# Mutating a nanobody against GrpE

The target is the protein GrpE: MTTPETERDPQYPDGDAGPAGAATGAQDPAAVLKERDELKDQLLRSRAEFANYQKRARQQAEADREYAVGNLARDLLDAMDNLERAEEALRASGQEGVSSGLEMVRKQILATLAKYKIEPIEALGQHFDPNLHEALMRKPAADVPEGTVVMELGKGYRIHDRVLRPSKVAVSVSP

The starting nanobody, numbered sequentially along its chain: EVQLVESGGGVVQPGGSLRLSCVASRIIVSLVIMAWYRQTPGNQRDWLATILRDGELFYADSVKGRFTVSRDNAKNTVYLQMNSLRPEDTALYYCRDPLDDYWGQGTLVTVSS

Modelled complex:
Amino acid sequence: MTTPETERDPQYPDGDAGPAGAATGAQDPAAVLKERDELKDQLLRSRAEFANYQKRARQQAEADREYAVGNLARDLLDAMDNLERAEEALRASGQEGVSSGLEMVRKQILATLAKYKIEPIEALGQHFDPNLHEALMRKPAADVPEGTVVMELGKGYRIHDRVLRPSKVAVSVSP
Amino acid sequence: EVQLVESGGGVVQPGGSLRLSCVASRIIVSLVIMAWYRQTPGNQRDWLATILRDGELFYADSVKGRFTVSRDNAKNTVYLQMNSLRPEDTALYYCRDPLDDYWGQGTLVTVSS
């Protein structure tokens, strides 16, 4: 017990080790106030970090909700392709009434997908873009610039600004 | 499970011919687009030829006039007839259903001088 009972500063997190031993349990009032202020700052920083985490988590959840149906739609795209193949086959066999009925169903499904911003990618007549299209073959074509999509072999789809699958296309080359 | 199995590869001298076969199971070759590709070591797979569902044929410039694709619906098989083979035709040859993205295991063709 070497300190007078006057004020002591908070030089260390623990009590003073000078003439006054830590076994007394009393701490300098200035050291206690500094520790309190440091803990208060740590609490404020922790709250700010948690608020930032909450904001990022909410933003991610909103994005997840908007894109949630994309995986289901991707899995259904093979069924959409098969509907189109069936329409073509029925038309080729002269069953245009049944083919038109399937076309109506396919268009109704497309309209439903559009409500969730799932839409076909425009391909035929466009310039080839590897972000939107996959070139399966090249076709000589005299009437268009080289690198033009001249056949749509498989429909591509997007959800909002993301590609669910590219259009599969034939791309023009010079004859 | 869809399977594409290529066969008919082997060793042939320059100027020779080979016919590759692609036998499909659980997919009907006349109802899909079928294509042939090849891959040389250290390179990407190169498109060679395509047969559409209606039978229309397309060929890469490098093989046009030498390679012919045909289809036998009864055997559910697509063929690649390769004539006038050159050493640069040495590669692993694949068949593919490109819209459904199925690949075969490949068959090796070696053209040695």

Every structure and binding outcome described here was predicted by computer, and none was measured.

## CDR2 and CDR3, from GrpE's strands to its helical surface

The first mutant paired L52M in CDR2 with L99H in CDR3, and it scored below the starting design. The nanobody's L52 had only grazed GrpE's M137, M151 and L153. Its L99 had rested against the target's L153 and K168, with a backbone hydrogen bond to the latter. The mutant could not be placed reliably on GrpE, so its contacts were unknown. A polar histidine ring may have been a poor substitute for leucine on that partly greasy surface, but either mutation could have been responsible. The starting design remained the baseline.

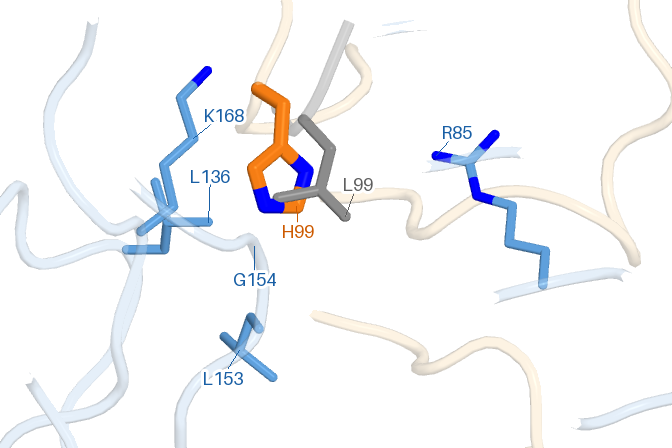
L99H, overlaid on the earlier design's pose near GrpE's R85, L153 and K168, with the old side chain in gray, the new one in orange and target residues in blue. In every panel, a dashed line is a polar contact in that particular model; the discussion ignores those that don't recur across predictions.

With D100K, a charge reversal in CDR3, the modelled interface improved. The aspartate had formed a salt bridge with GrpE's R85, whereas the lysine paired with the target's D78 and D81. This helical surface carries both charges, and a long, positive side chain may simply have suited its acidic part. Contacts shifted elsewhere too: the nanobody's L31 gained a backbone hydrogen bond to the target's R85, and its R53 lost a salt bridge to the target's E88. D100K entered the baseline.

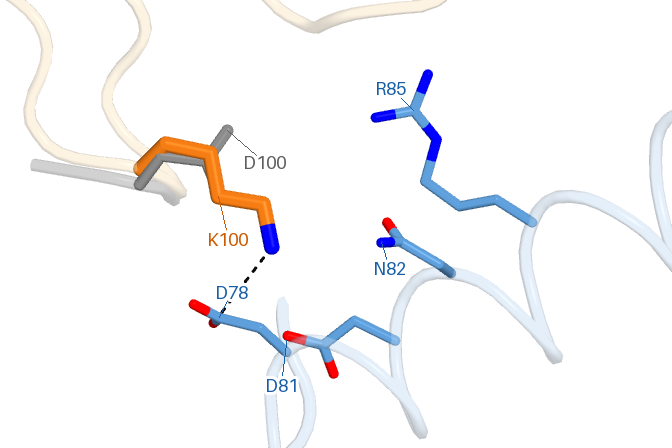
D100K beside GrpE's D78, D81, N82 and R85.

## The CDR2 edge

E56W, in CDR2, was predicted to bind far more weakly than the baseline. The glutamate had made no consistent contact with GrpE, and the mutant gave no trustworthy pose, so the contacts did not explain the drop. Perhaps a bulky ring was hard to accommodate here, or the negative charge had been useful near the target's K139. The glutamate stayed.

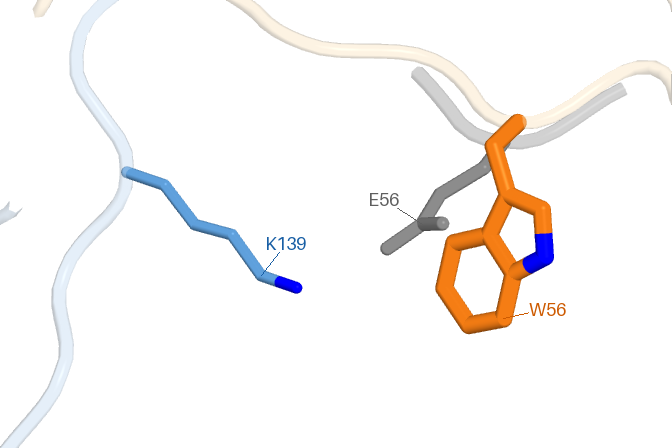
E56W with GrpE's K139.

Next door, L57I scored level with the baseline. Neither leucine nor isoleucine held a contact with the target, and exchanging these similarly sized hydrophobic residues appeared to matter little. The baseline was unchanged.

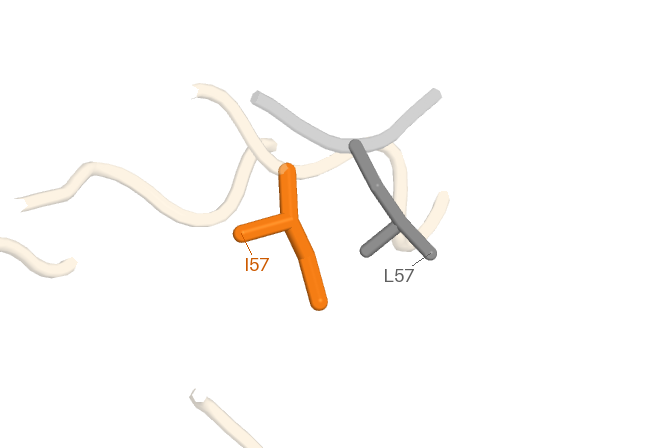
L57I, with no GrpE residue close enough to draw.

Combining L57I with F58D gave a mutant that was predicted to bind more tightly. The nanobody's F58 had lain against GrpE's M137 and K139. Aspartate kept the contact with M137, formed a salt bridge with the target's R138 and hydrogen-bonded to that arginine's backbone. A small carboxylate can satisfy both a positive charge and an exposed backbone NH, which a phenyl ring cannot do in the same way.

The surrounding contacts also rearranged. The nanobody's I57 now brushed the target's M137, and its T50, L52 and E56 settled against the target's L136, L153 and M137, respectively, while its framework residue W47 lost touch with M137. Since L57I alone had made no difference, F58D was the likely source of the gain. Both mutations were carried forward.

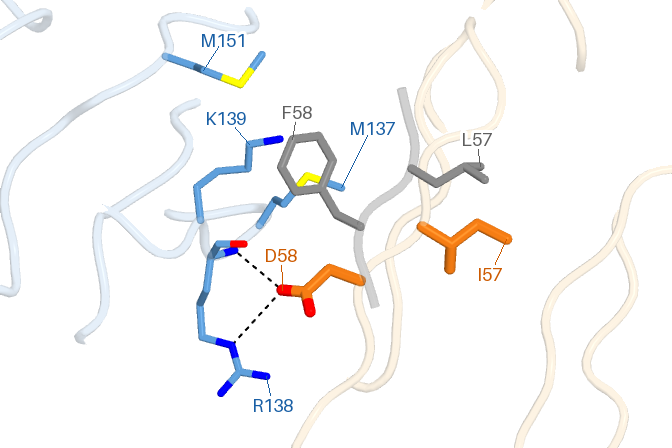
F58D and L57I alongside GrpE's M137, R138, K139 and M151.

## Around the target's L136, M137 and L153

T50I in CDR2 together with L99Y in CDR3 scored far below the new baseline, and no dependable pose emerged. The nanobody's T50 had been touching GrpE's L136 and hydrogen-bonding to its backbone, while its L99 leaned on the target's L153 and K168. Isoleucine is branched like threonine but has no hydroxyl to offer a backbone partner, and tyrosine needs more room than leucine. Either could have disturbed the fit, and neither was kept.

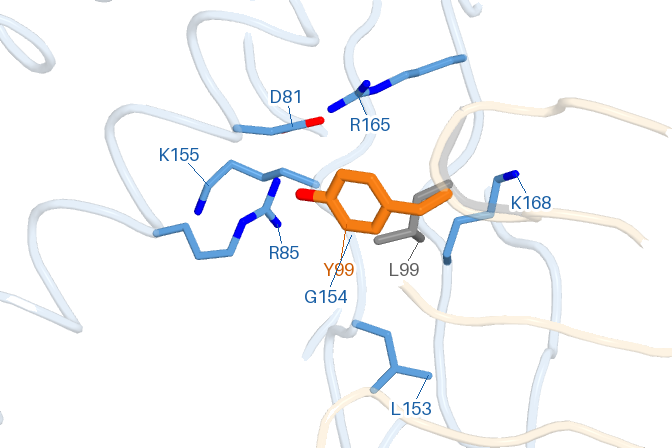
L99Y, overlaid on the earlier design's pose among GrpE residues including R85, L153 and K168.

The next mutant carried I28P in CDR1 and E56D in CDR2, and it scored above the baseline. The nanobody's residue 28 had no lasting target contact before or after. Its E56 had by now acquired a salt bridge with GrpE's K139, which the shorter aspartate preserved while giving up the contact with the target's M137. These contacts offered no clear reason for the gain. Proline might have stiffened CDR1, or aspartate might have held the charge with less flexibility, but this mutant could not separate the two. Both joined the baseline.

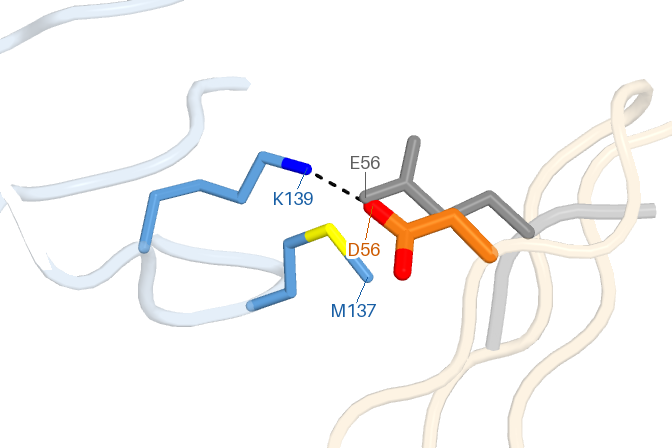
E56D next to GrpE's M137 and K139.

With L52F alone, the modelled interface deteriorated sharply. The nanobody's L52 had been nestled against GrpE's M137 and L153, and with phenylalanine there the complex had no convincing arrangement. Both residues are hydrophobic, so size and shape were the probable issue: a rigid ring may not have fitted where a branched leucine did. Leucine was retained.

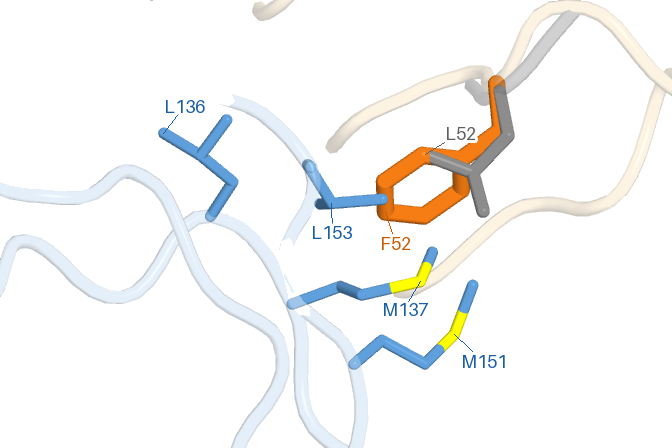
L52F, overlaid on the earlier design's pose with GrpE's L136, M137, M151 and L153.

Y59W in CDR2 plus R96T in CDR3 was predicted to bind much more weakly. Tryptophan kept the backbone hydrogen bond that the nanobody's Y59 had made to GrpE's R138, and its L52 gained a contact with the target's M151. Threonine, however, made no stable contact, whereas R96 had formed a salt bridge with the target's E134, despite lying near the like charge of the target's K168. Losing that bridge was a plausible cause, although a cost from the larger tryptophan could not be excluded. The baseline stood.

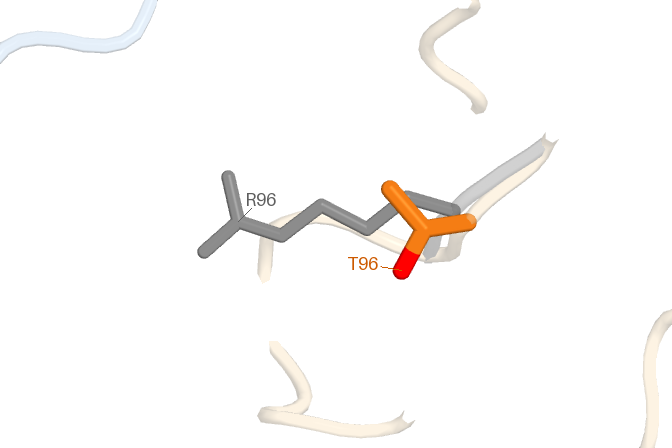
R96T, with the earlier nanobody overlaid on the new pose and no GrpE residue near enough to show.

L52F returned alongside L99I, and the pair fell far below the baseline in score, with no reliable pose. The original leucines had covered GrpE's M137 and L153 from position 52, and its K168 from position 99. Because L52F had caused a large drop by itself, this mutant said little about isoleucine at 99. Both mutations were discarded.

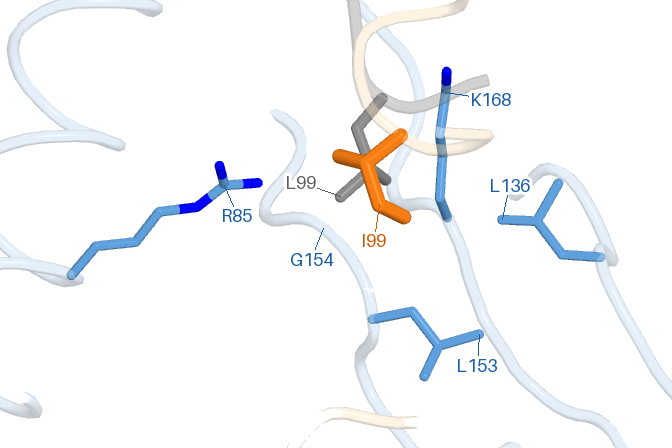
L99I near GrpE's R85, L136, L153 and K168.

The modelled interface also deteriorated greatly with I33L in CDR1 and T50D in CDR2. The nanobody's I33 had sat against GrpE's L153, and its T50 had contacted the target's L136 and M137 while hydrogen-bonding to the L136 backbone. The mutant's placement was too uncertain to show new contacts. Aspartate would bring a charge against hydrophobic side chains, and leucine would move the branch point at position 33, so either might have spoiled the packing. The baseline kept I33 and T50.

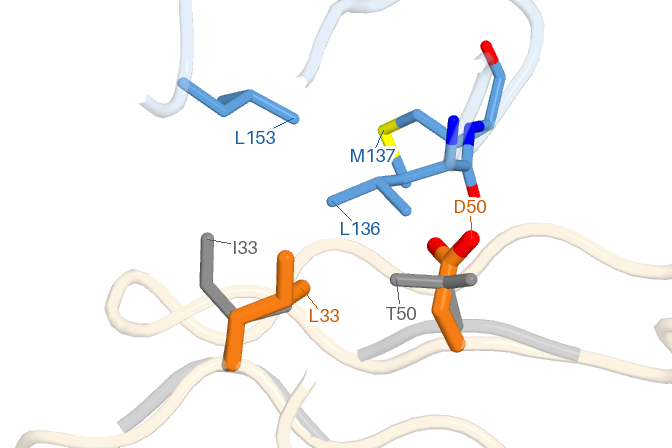
T50D and I33L, overlaid on the earlier design's pose beside GrpE's L136, M137 and L153.

## Across the three loops

L31S, in CDR1, left predicted binding about where it was. The backbone hydrogen bond seen earlier from the nanobody's L31 was no longer a steady feature, and neither leucine nor serine engaged GrpE. The position apparently tolerated a small polar residue as well as a greasy one. L31S was not adopted.

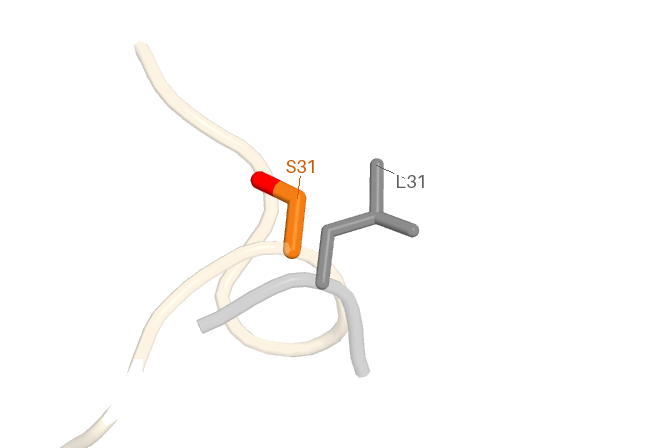
L31S, with no target residue within drawing range.

K100R in CDR3 scored about the same as the baseline. Lysine had lain against GrpE's D78 and formed a salt bridge with it. Arginine lost those contacts and sat near the target's R85, another positive charge, yet paid no evident penalty. The D78 bridge therefore seemed dispensable, and the earlier benefit of D100K may have owed something to removing the aspartate or to a general attraction toward the acidic patch. Lysine stayed.

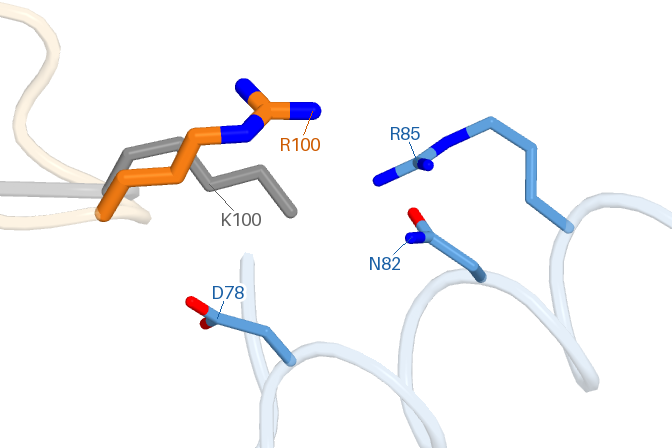
K100R beside GrpE's D78, N82 and R85.

A mutant with I33S in CDR1 and D58L in CDR2 was predicted to bind far more weakly, and it had no well-defined pose. Serine would offer GrpE's L153 much less hydrophobic surface than isoleucine had. Leucine might still touch the target's M137, but could not reproduce the aspartate's salt bridge with the target's R138 or its hydrogen bond to that residue's backbone. The two effects could not be told apart, and the baseline was retained.

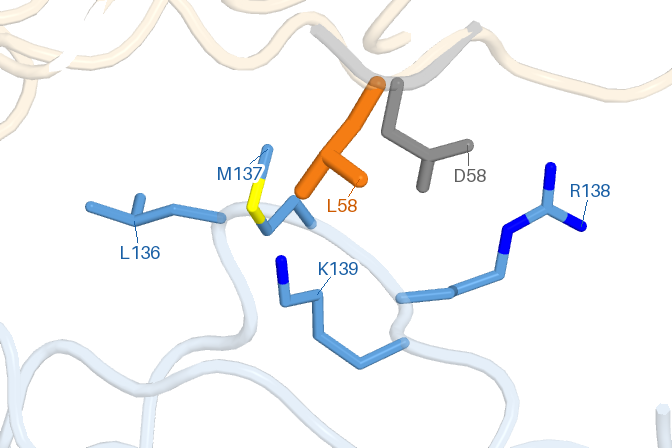
D58L, overlaid on the earlier design's pose along GrpE's L136, M137, R138 and K139.

Y102E, at the end of CDR3, made no appreciable difference to the modelled interface. Neither tyrosine nor glutamate kept up a contact with GrpE, which probably explained why such a large chemical change was tolerated. It was not carried forward.

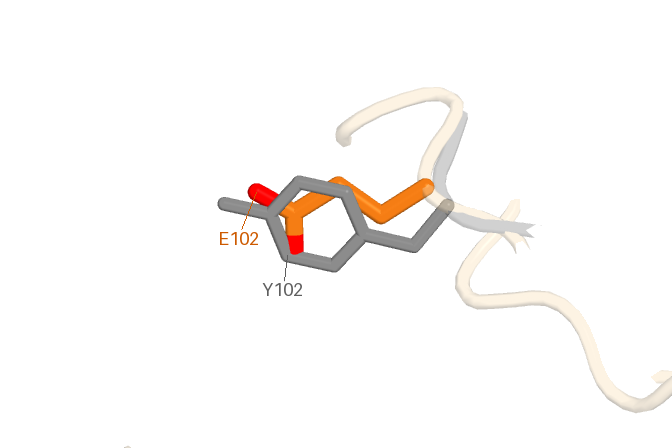
Y102E, with no GrpE residue close enough to appear.

D56E restored the original CDR2 glutamate and scored on a par with the baseline. Both acids formed a salt bridge with GrpE's K139, and the longer one also reached the target's M137. Side-chain length thus seemed unimportant here. This suggested that I28P had contributed to the earlier gain from I28P and E56D, though the contacts did not show how. Aspartate was kept.

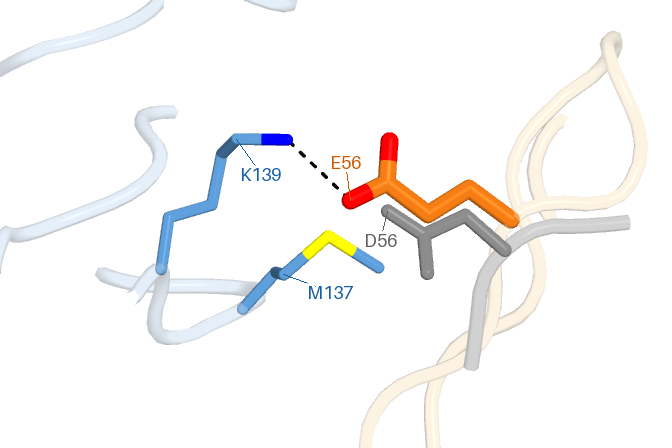
D56E with GrpE's M137 and K139.

## The whole interface

The best design carried I28P, E56D, L57I, F58D and D100K. It scored far above the starting nanobody, although its predicted interface was only moderately confident.

Its sequence was: EVQLVESGGGVVQPGGSLRLSCVASRIPVSLVIMAWYRQTPGNQRDWLATILRDGDIDYADSVKGRFTVSRDNAKNTVYLQMNSLRPEDTALYYCRDPLKDYWGQGTLVTVSS

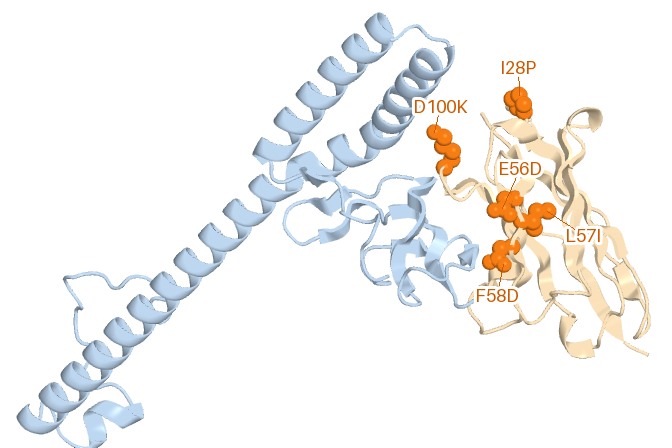
The final complex, with GrpE in pale blue, the nanobody in pale orange and side chains that differ from the start as orange spheres.

The predictions favored a close-fitting, mostly aliphatic center. The nanobody's I33 and L52 met GrpE's L153 and M137, its T50 supplied a hydrogen bond to the target's L136 backbone, and its P98 and L99 lay against the target's L136 and K168. The case for leucine over phenylalanine at 52 was direct. Positions 33, 50 and 99 were changed only in pairs, so the support for their original residues was less certain.

Around that center, the models favored complementary charges. Aspartate at nanobody position 58 engaged GrpE's R138, joined by the framework's D61 and the backbone of Y59. Either acid at 56 suited the target's K139, and arginine at 96 paired with its E134. At 100, lysine or arginine was preferable to aspartate near the target's D78. Proline at 28 may have helped indirectly, while positions 31, 57 and 102 accepted the substitutions tried.

Above all, the predictions argued against bulky aromatic rings at nanobody positions 52 and 56. More tentatively, they discouraged replacing the threonine at 50 or removing the charges at 58 and 96.